Scientist: The target is the IPT/TIG domain of BACOVA_02650 from Bacteroides ovatus: PVVTAVSSTMPVVGSTVTITGQNFIEVSRVNINGEFDIPVGDITTSNTFDEISFVLPQAPTQSGHISVTAIGG

The starting nanobody, numbered sequentially along its chain, is: QVQLVESGGGLVQPGGSLRLSCAASGFTLSDYLNSWVRQAPGEGFEWVSSIDDDGTTHDGDSAKGRFTTSRDDAKNTLYLQMSNLQPEDTGVYYCATRYSSYYRGRFLSWGQGTQVTVSS

In silico complex, binder last:
């Protein structure tokens, strides 16, 4: 998959984070800053596979990097 | 027992056309989001196009202007009409279904795939 945007680089706990990209096919992992994963059951993917969203369950220690693992290229 | 079976792939020259079919059994296609997804050798999967339960179609960048997705509800069959095929379109084409609601984003069923080869 390819990530092209996120709704915020400094989200608050309990807010919805939206990630825009391409080929979010069979998303198996979303990792925040190498610090924690979003439970797979809490992740939604758009019908056009260009957007995923989740509620942020805990605060990262720093802003920055979101990693998405999926079978899409 | 739920099954999706793709057919219609083959070898075509650049600029050629193919029509892929995906016959569903054990469930009704129009209750779900139906998608065409492809995989080129050595690459990840690419979303090609979808048709949702109300018949609305959505095209990925690779399909716009060249491919048309349709569904015949009476035959419970999904179609992909491909035109102006290029070598970059070579790959295995799969049909897959999932719930239209956005929970998890996982496909419930996949076909076995049909090979499309575009070569001079």
């Amino acid at each position: 998959p390819v990530v092209t945007a996120v709704s915020s680089t400094m989200p608050v706990v309990g807010s919805t984070v939206t990630i825009t990209g391409q080929n979010f096919i069979e998303v198996s992992r979303v990792n925040i800053n190498g610090e924690f994963d979003i439970p797979v059951g809490d992740i939604t993917t758009s019908n056009t596979f260009d957007e995923i969203s989740f509620v942020l369950p805990q605060a990262p220690t720093q802003s920055g990097h979101i990693s998405v693992t999926a079978i899409g290229g | 027992q739920v099954q999706l079976v793709e057919s219609g792939g083959g070898l075509v020259q650049p600029g050629g056309s193919l029509r892929l079919s995906c016959a569903a059994s054990g469930f009704t296609l129009s209750d779900y989001l139906n998608s065409w997804v492809r995989q080129a050798p050595g690459e990840g999967f690419e979303w090609v196009s979808s048709i949702d339960d109300d018949g609305t179609t959505h095209d990925g960048d690779s399909a716009k202007g060249r491919f048309t997705t349709s569904r015949d509800d009476a035959k419970n069959t999904l179609y992909l009409q491909m035109s102006n095929l290029q070598p970059e379109d070579t790959g295995v084409y799969y049909c897959a279904t999932r719930y239209s609601s956005y929970y998890r984003g996982r496909f419930l069923s996949w076909g076995q795939g049909t090979q499309v080869t575009v070569s001079s």

Colleague: Every structure and binding outcome here is predicted rather than measured.

Scientist: Take the nanobody's arginine 98 to methionine and tyrosine 102 to glutamine, both in CDR3. What is the predicted consequence for binding?

Colleague: Decline. Arg98 hydrogen-bonds to the target's Thr45 backbone and Asn47 and rests against its Phe49, whereas Tyr102 only grazes target Thr44. Methionine cannot donate those bonds, which may matter, but the mutant's placement is too uncertain to tell.

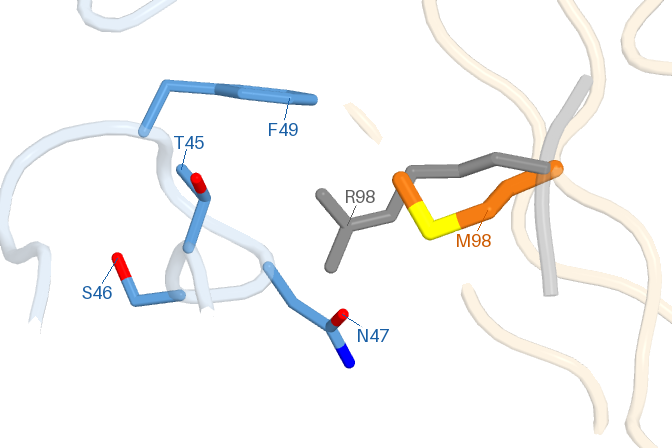
Arginine 98 to methionine, overlaid on the earlier pose near Thr45, Asn47 and Phe49, with the old side chain gray, the new orange and target residues blue. The close-ups each come from a single predicted structure, whose polar contacts are dashed; only those that persist from model to model count as bonds in the text.

Scientist: Do threonine 28 to leucine in CDR1 and leucine 108 to asparagine in CDR3 help or harm predicted binding?

Colleague: Neither, really. Neither position holds the target before or after. CDR3 gains backbone hydrogen bonds to target Glu26, Val27 and Thr45, while the binder's Phe107 stops packing against Glu26. The starting sequence remains the working design.

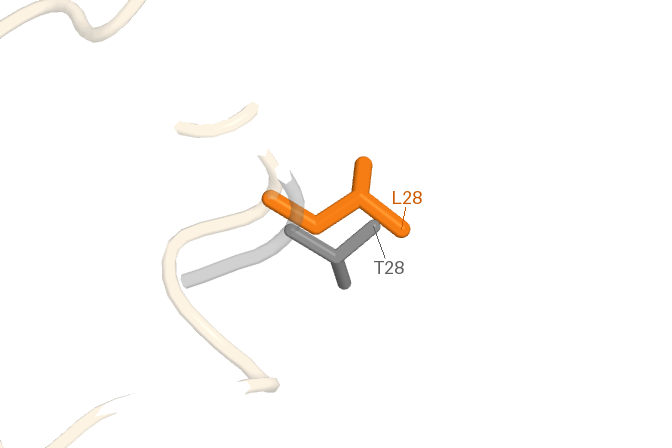
Threonine 28 to leucine, with no target residue close enough to show.

Scientist: What do tyrosine 102 to glutamate and glycine 105 to alanine, in CDR3, do to the complex's modelled strength?

Colleague: Nothing notable. The original residues only brush the target, Tyr102 at Thr44 and Gly105 at Glu26 and Thr45. The mutant cannot be placed reliably, so its contacts are unknown.

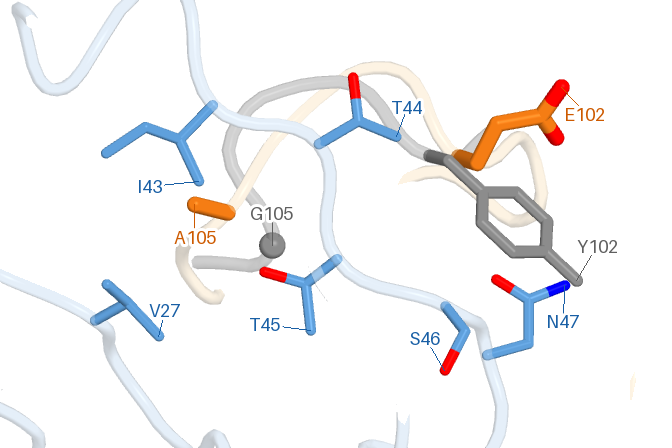
Glycine 105 to alanine and tyrosine 102 to glutamate, near target Val27 and Ile43 through Asn47.

Scientist: Quick check on serine 100 to isoleucine with glycine 105 to asparagine, also CDR3: predicted gain, loss or wash?

Colleague: Wash. Position 100 loses its backbone hydrogen bond to target Asn47, and Asn105 merely skims the surface. Perhaps in compensation, Tyr102 settles against target Thr44 and framework Trp110 bonds to target Glu26.

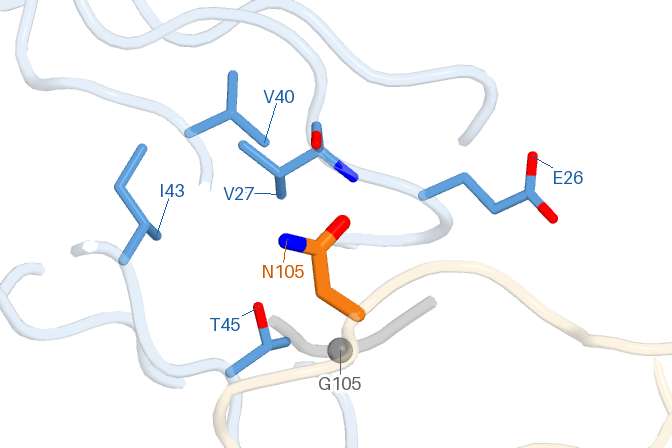
Glycine 105 to asparagine, beside target Glu26, Val27, Ile43 and Thr45.

Scientist: Is serine 35 to valine in CDR1, with arginine 98 to glutamine, a predicted improvement or regression?

Colleague: Neither; it performs on par. Valine packs against target Phe49, which serine hardly reaches, while the shorter Gln98 loses arginine's contacts. The binder's Ser50 and Asp52 now hydrogen-bond to target Asn47, so Arg98 seems replaceable when other residues cover its partners.

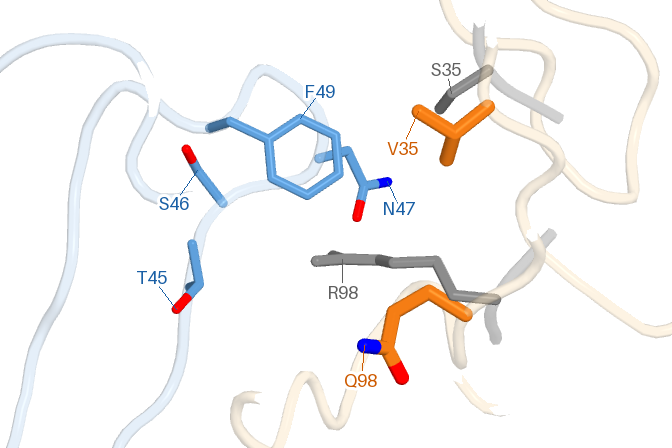
Arginine 98 to glutamine and serine 35 to valine, near target Thr45, Asn47 and Phe49.

Scientist: What binding change is expected from serine 100 to arginine with tyrosine 103 to leucine in CDR3?

Colleague: None. Originally, Ser100's backbone bonds to target Asn47 and Tyr103 lightly touches target Ile43 and Thr44. The mutant has no trustworthy pose to explain the tie, and we keep the starting design.

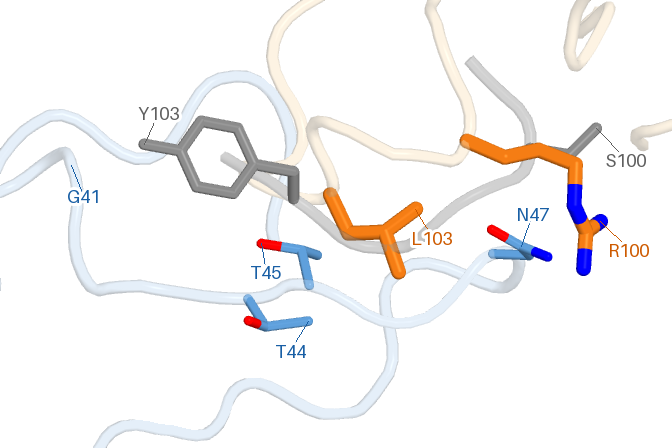
Tyrosine 103 to leucine and serine 100 to arginine, near target Thr44, Thr45 and Asn47.

Scientist: Tell me plainly whether serine 35 to aspartate, with arginine 104 to threonine in CDR3, helps or harms predicted binding.

Colleague: Helps, and this becomes the working design. Both positions stay marginal, 35 by target Phe49 and 104 by target Thr45. However, Arg98 switches its backbone partner from target Thr45 to Asn47, and Gly105 pairs backbones with target Glu26, although Leu33 and Phe107 give up some packing. The benefit may come from reseating CDR3, with neither substitution isolated.

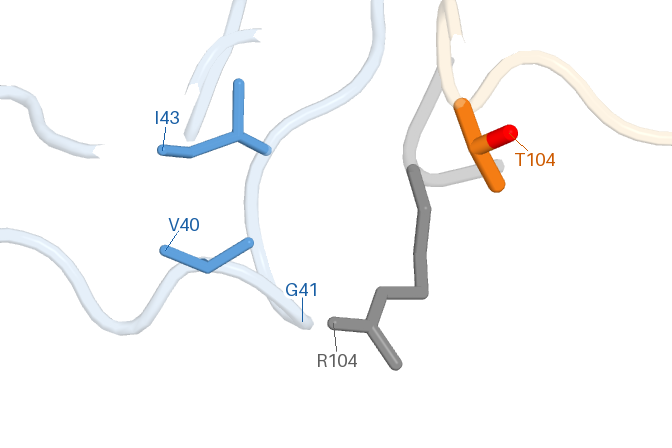
Arginine 104 to threonine, near target Val40, Gly41 and Ile43.

Scientist: What do aspartate 35 to serine and threonine 57 to isoleucine, in CDR2, do to the computed strength?

Colleague: They weaken it. Position 35 still only grazes target Phe49, and 57 makes no lasting contact either way. Yet Arg98 returns to the target's Thr45 backbone, Gly105 loses its bond to Glu26, and Phe107 leaves target Ile25.

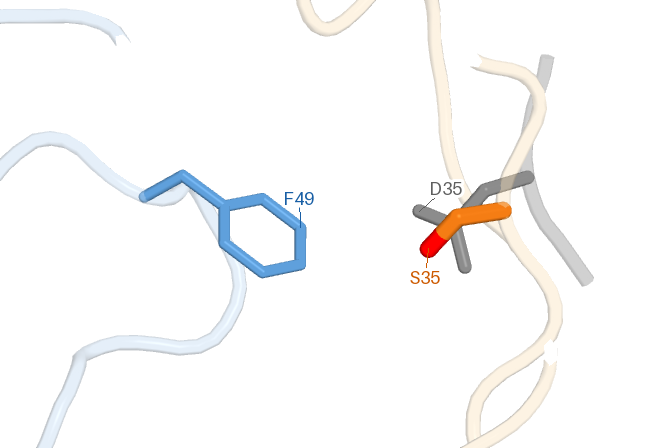
Aspartate 35 to serine, beside target Phe49.

Scientist: Aspartate 35 to methionine with phenylalanine 107 to tyrosine in CDR3: predicted gain, loss or wash?

Colleague: A large loss. Phe107 lies against target Ile25 and Phe49, its backbone bonded to Glu26. A hydroxyl might suit that greasy patch poorly, or methionine might crowd the space by Phe49. Without a dependable pose, both are guesses.

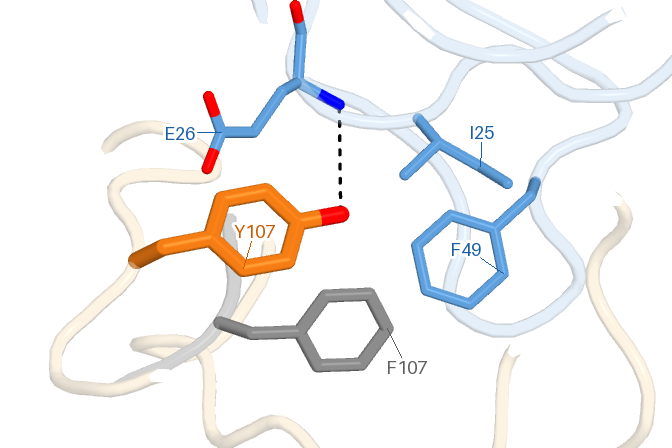
Phenylalanine 107 to tyrosine, beside target Ile25, Glu26 and Phe49.

Scientist: Is aspartate 35 to serine, with tyrosine 99 to aspartate in CDR3, an expected improvement or regression?

Colleague: A regression. Position 99 has no stable contact as either residue, and 35 remains marginal. Arg98 again abandons the target's Asn47 backbone, this time for those of Thr45 and Ser46.

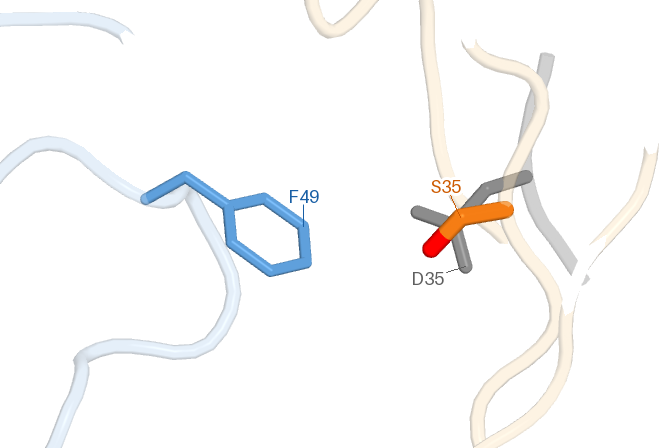
Aspartate 35 to serine, with target Phe49 alongside.

Scientist: A verdict on the predicted effect of asparagine 34 to aspartate with aspartate 35 to serine, both in CDR1?

Colleague: Decline. Position 34 never engages the target, and the same Arg98 shift appears, with Gly105's bond lost. Each return to serine shows that shift, suggesting Asp35 orients Arg98, perhaps electrostatically, and a charge next door cannot stand in. The working design keeps Asp35.

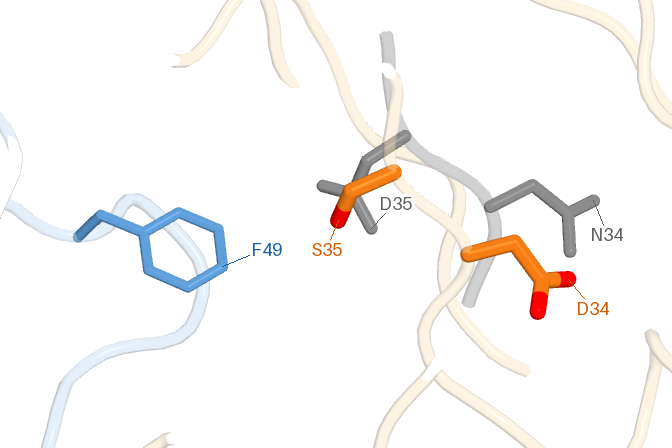
Aspartate 35 to serine and asparagine 34 to aspartate, near target Phe49.

Scientist: Do histidine 58 to glutamine in CDR2 and tyrosine 99 to proline help or harm modelled binding?

Colleague: They help, and both enter the working design. Glutamine packs against target Thr48 just as histidine does, and Pro99, like tyrosine, stays off the target. Proline could stiffen CDR3, but the contacts don't explain the gain.

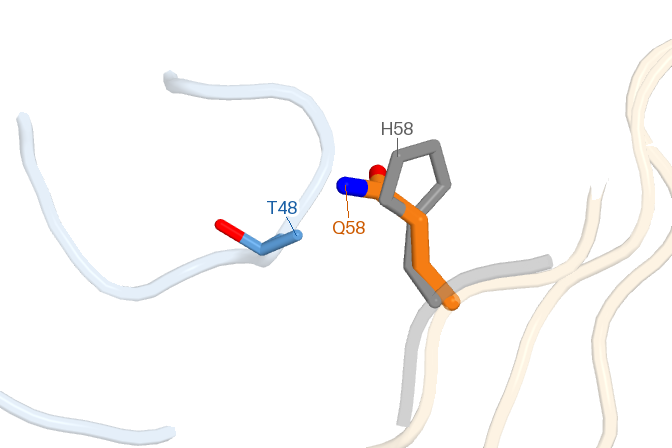
Histidine 58 to glutamine, beside target Thr48.

Scientist: What do serine 100 to proline and glycine 105 to tyrosine do to the predicted strength?

Colleague: They weaken it greatly. Position 100 loses its light touch on target Asn47, Tyr105 lacks glycine's backbone bond to target Glu26, and Tyr103 loses its backbone pairing with target Thr45. Consecutive prolines or the bulky ring may distort the loop.

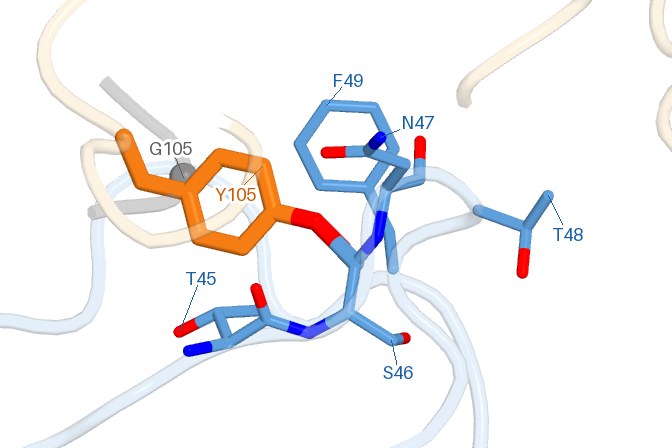
Glycine 105 to tyrosine, near target Thr45 through Phe49.

Scientist: Glutamine 58 to histidine with threonine 104 to arginine: computed gain, loss or wash?

Colleague: Loss. Position 58 still rests on target Thr48. Where threonine brushes target Thr45, arginine brushes Gly41 and Ile43, and neighbouring Tyr103 lifts off target Asn47. Either reversal could be responsible.

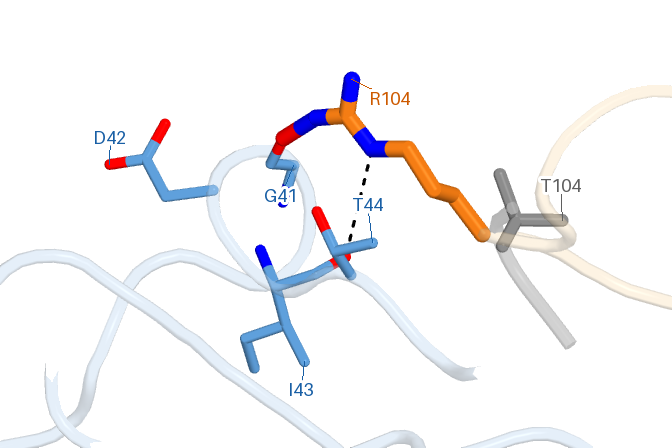
Threonine 104 to arginine, near target Gly41 through Thr44.

Scientist: Is threonine 28 to leucine with threonine 104 to arginine a predicted improvement or regression?

Colleague: A regression. Position 28 remains out of contact. Arg104 bonds to the target's Gly41 backbone and Tyr102 gains packing, but Tyr103 loses its hold on target Thr44, Thr45 and Asn47. Both mutants restoring arginine disturb Tyr103, so the long side chain probably pulls the loop out of position.

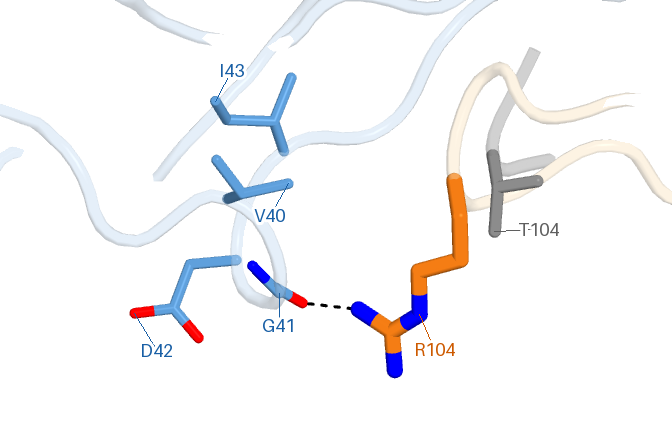
Threonine 104 to arginine, near target Val40 through Ile43.

Scientist: What is predicted for tyrosine 102 to leucine with leucine 108 to serine?

Colleague: Improvement, and both join the working design. Neither position has a steady target contact before or after, so the interface offers no explanation. An effect on CDR3's own shape is possible.

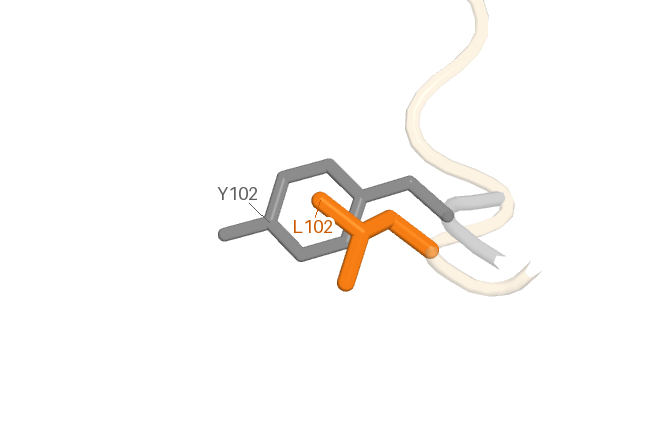
Tyrosine 102 to leucine, with no target residue near enough to draw.

Scientist: Do tyrosine 103 to glutamine and arginine 106 to phenylalanine, in CDR3, help or harm predicted binding?

Colleague: They harm it badly. Tyr103 pairs backbones with target Thr45 and covers Asn47, while Arg106 lies against target Glu26 and bonds to Val27's backbone. Losing the ring, or a positive charge beside glutamate, could be costly, but this mutant has no reliable pose to check.

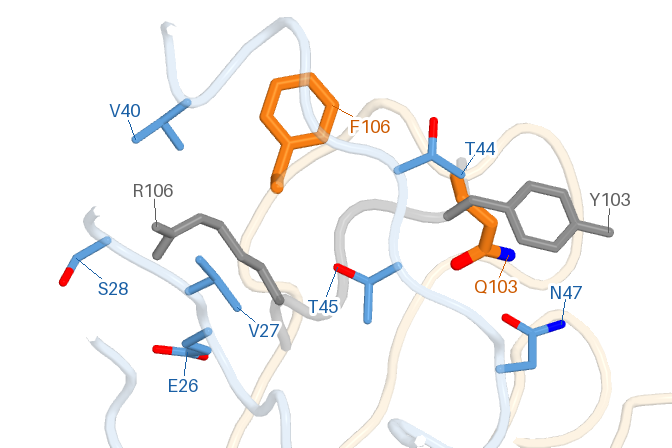
Arginine 106 to phenylalanine and tyrosine 103 to glutamine, overlaid on the earlier pose near target Glu26, Val27, Thr45 and Asn47.

Scientist: Which design comes out best overall?

Colleague: The one carrying Asp35, Gln58, Pro99, Leu102, Thr104 and Ser108. It is predicted to bind far better than the start, with moderate confidence in its interface: QVQLVESGGGLVQPGGSLRLSCAASGFTLSDYLNDWVRQAPGEGFEWVSSIDDDGTTQDGDSAKGRFTTSRDDAKNTLYLQMSNLQPEDTGVYYCATRPSSLYTGRFSSWGQGTQVTVSS

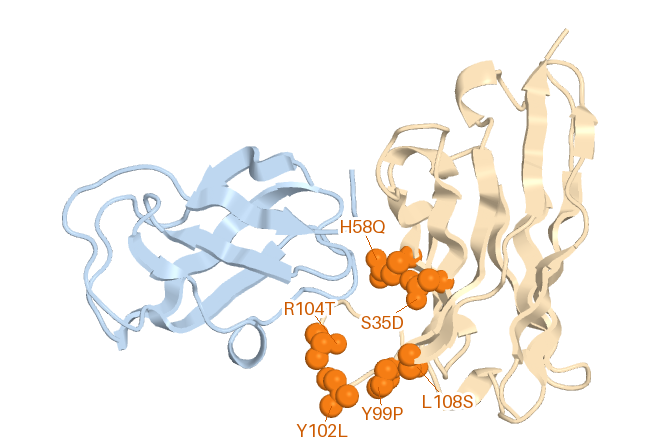
The final complex, target pale blue and binder pale orange, with side chains that differ from the start as orange spheres.

Scientist: So what does this target want from a binder?

Colleague: The predictions favor hydrophobic cover and backbone hydrogen bonds on its loops. The binder's aromatic Phe45, Trp47, Phe107 and Trp110 cover target Ile71, Thr48, Phe49 and Ile25, and Phe45 also pairs backbones with Ile71 and Gly73. Arg98 supplies hydrogen bonds to target Asn47, Tyr103 lays a ring against it, and Gly105 and positively charged Arg106 engage target Glu26 and Val27.

In support, they favor aspartate at binder position 35, a short threonine at 104 and glutamine at 58. They argue against restoring Ser35 or Arg104, and against the pairs Met98 with Gln102, Met35 with Tyr107, Pro100 with Tyr105, and Gln103 with Phe106, although the blame within each pair is unresolved.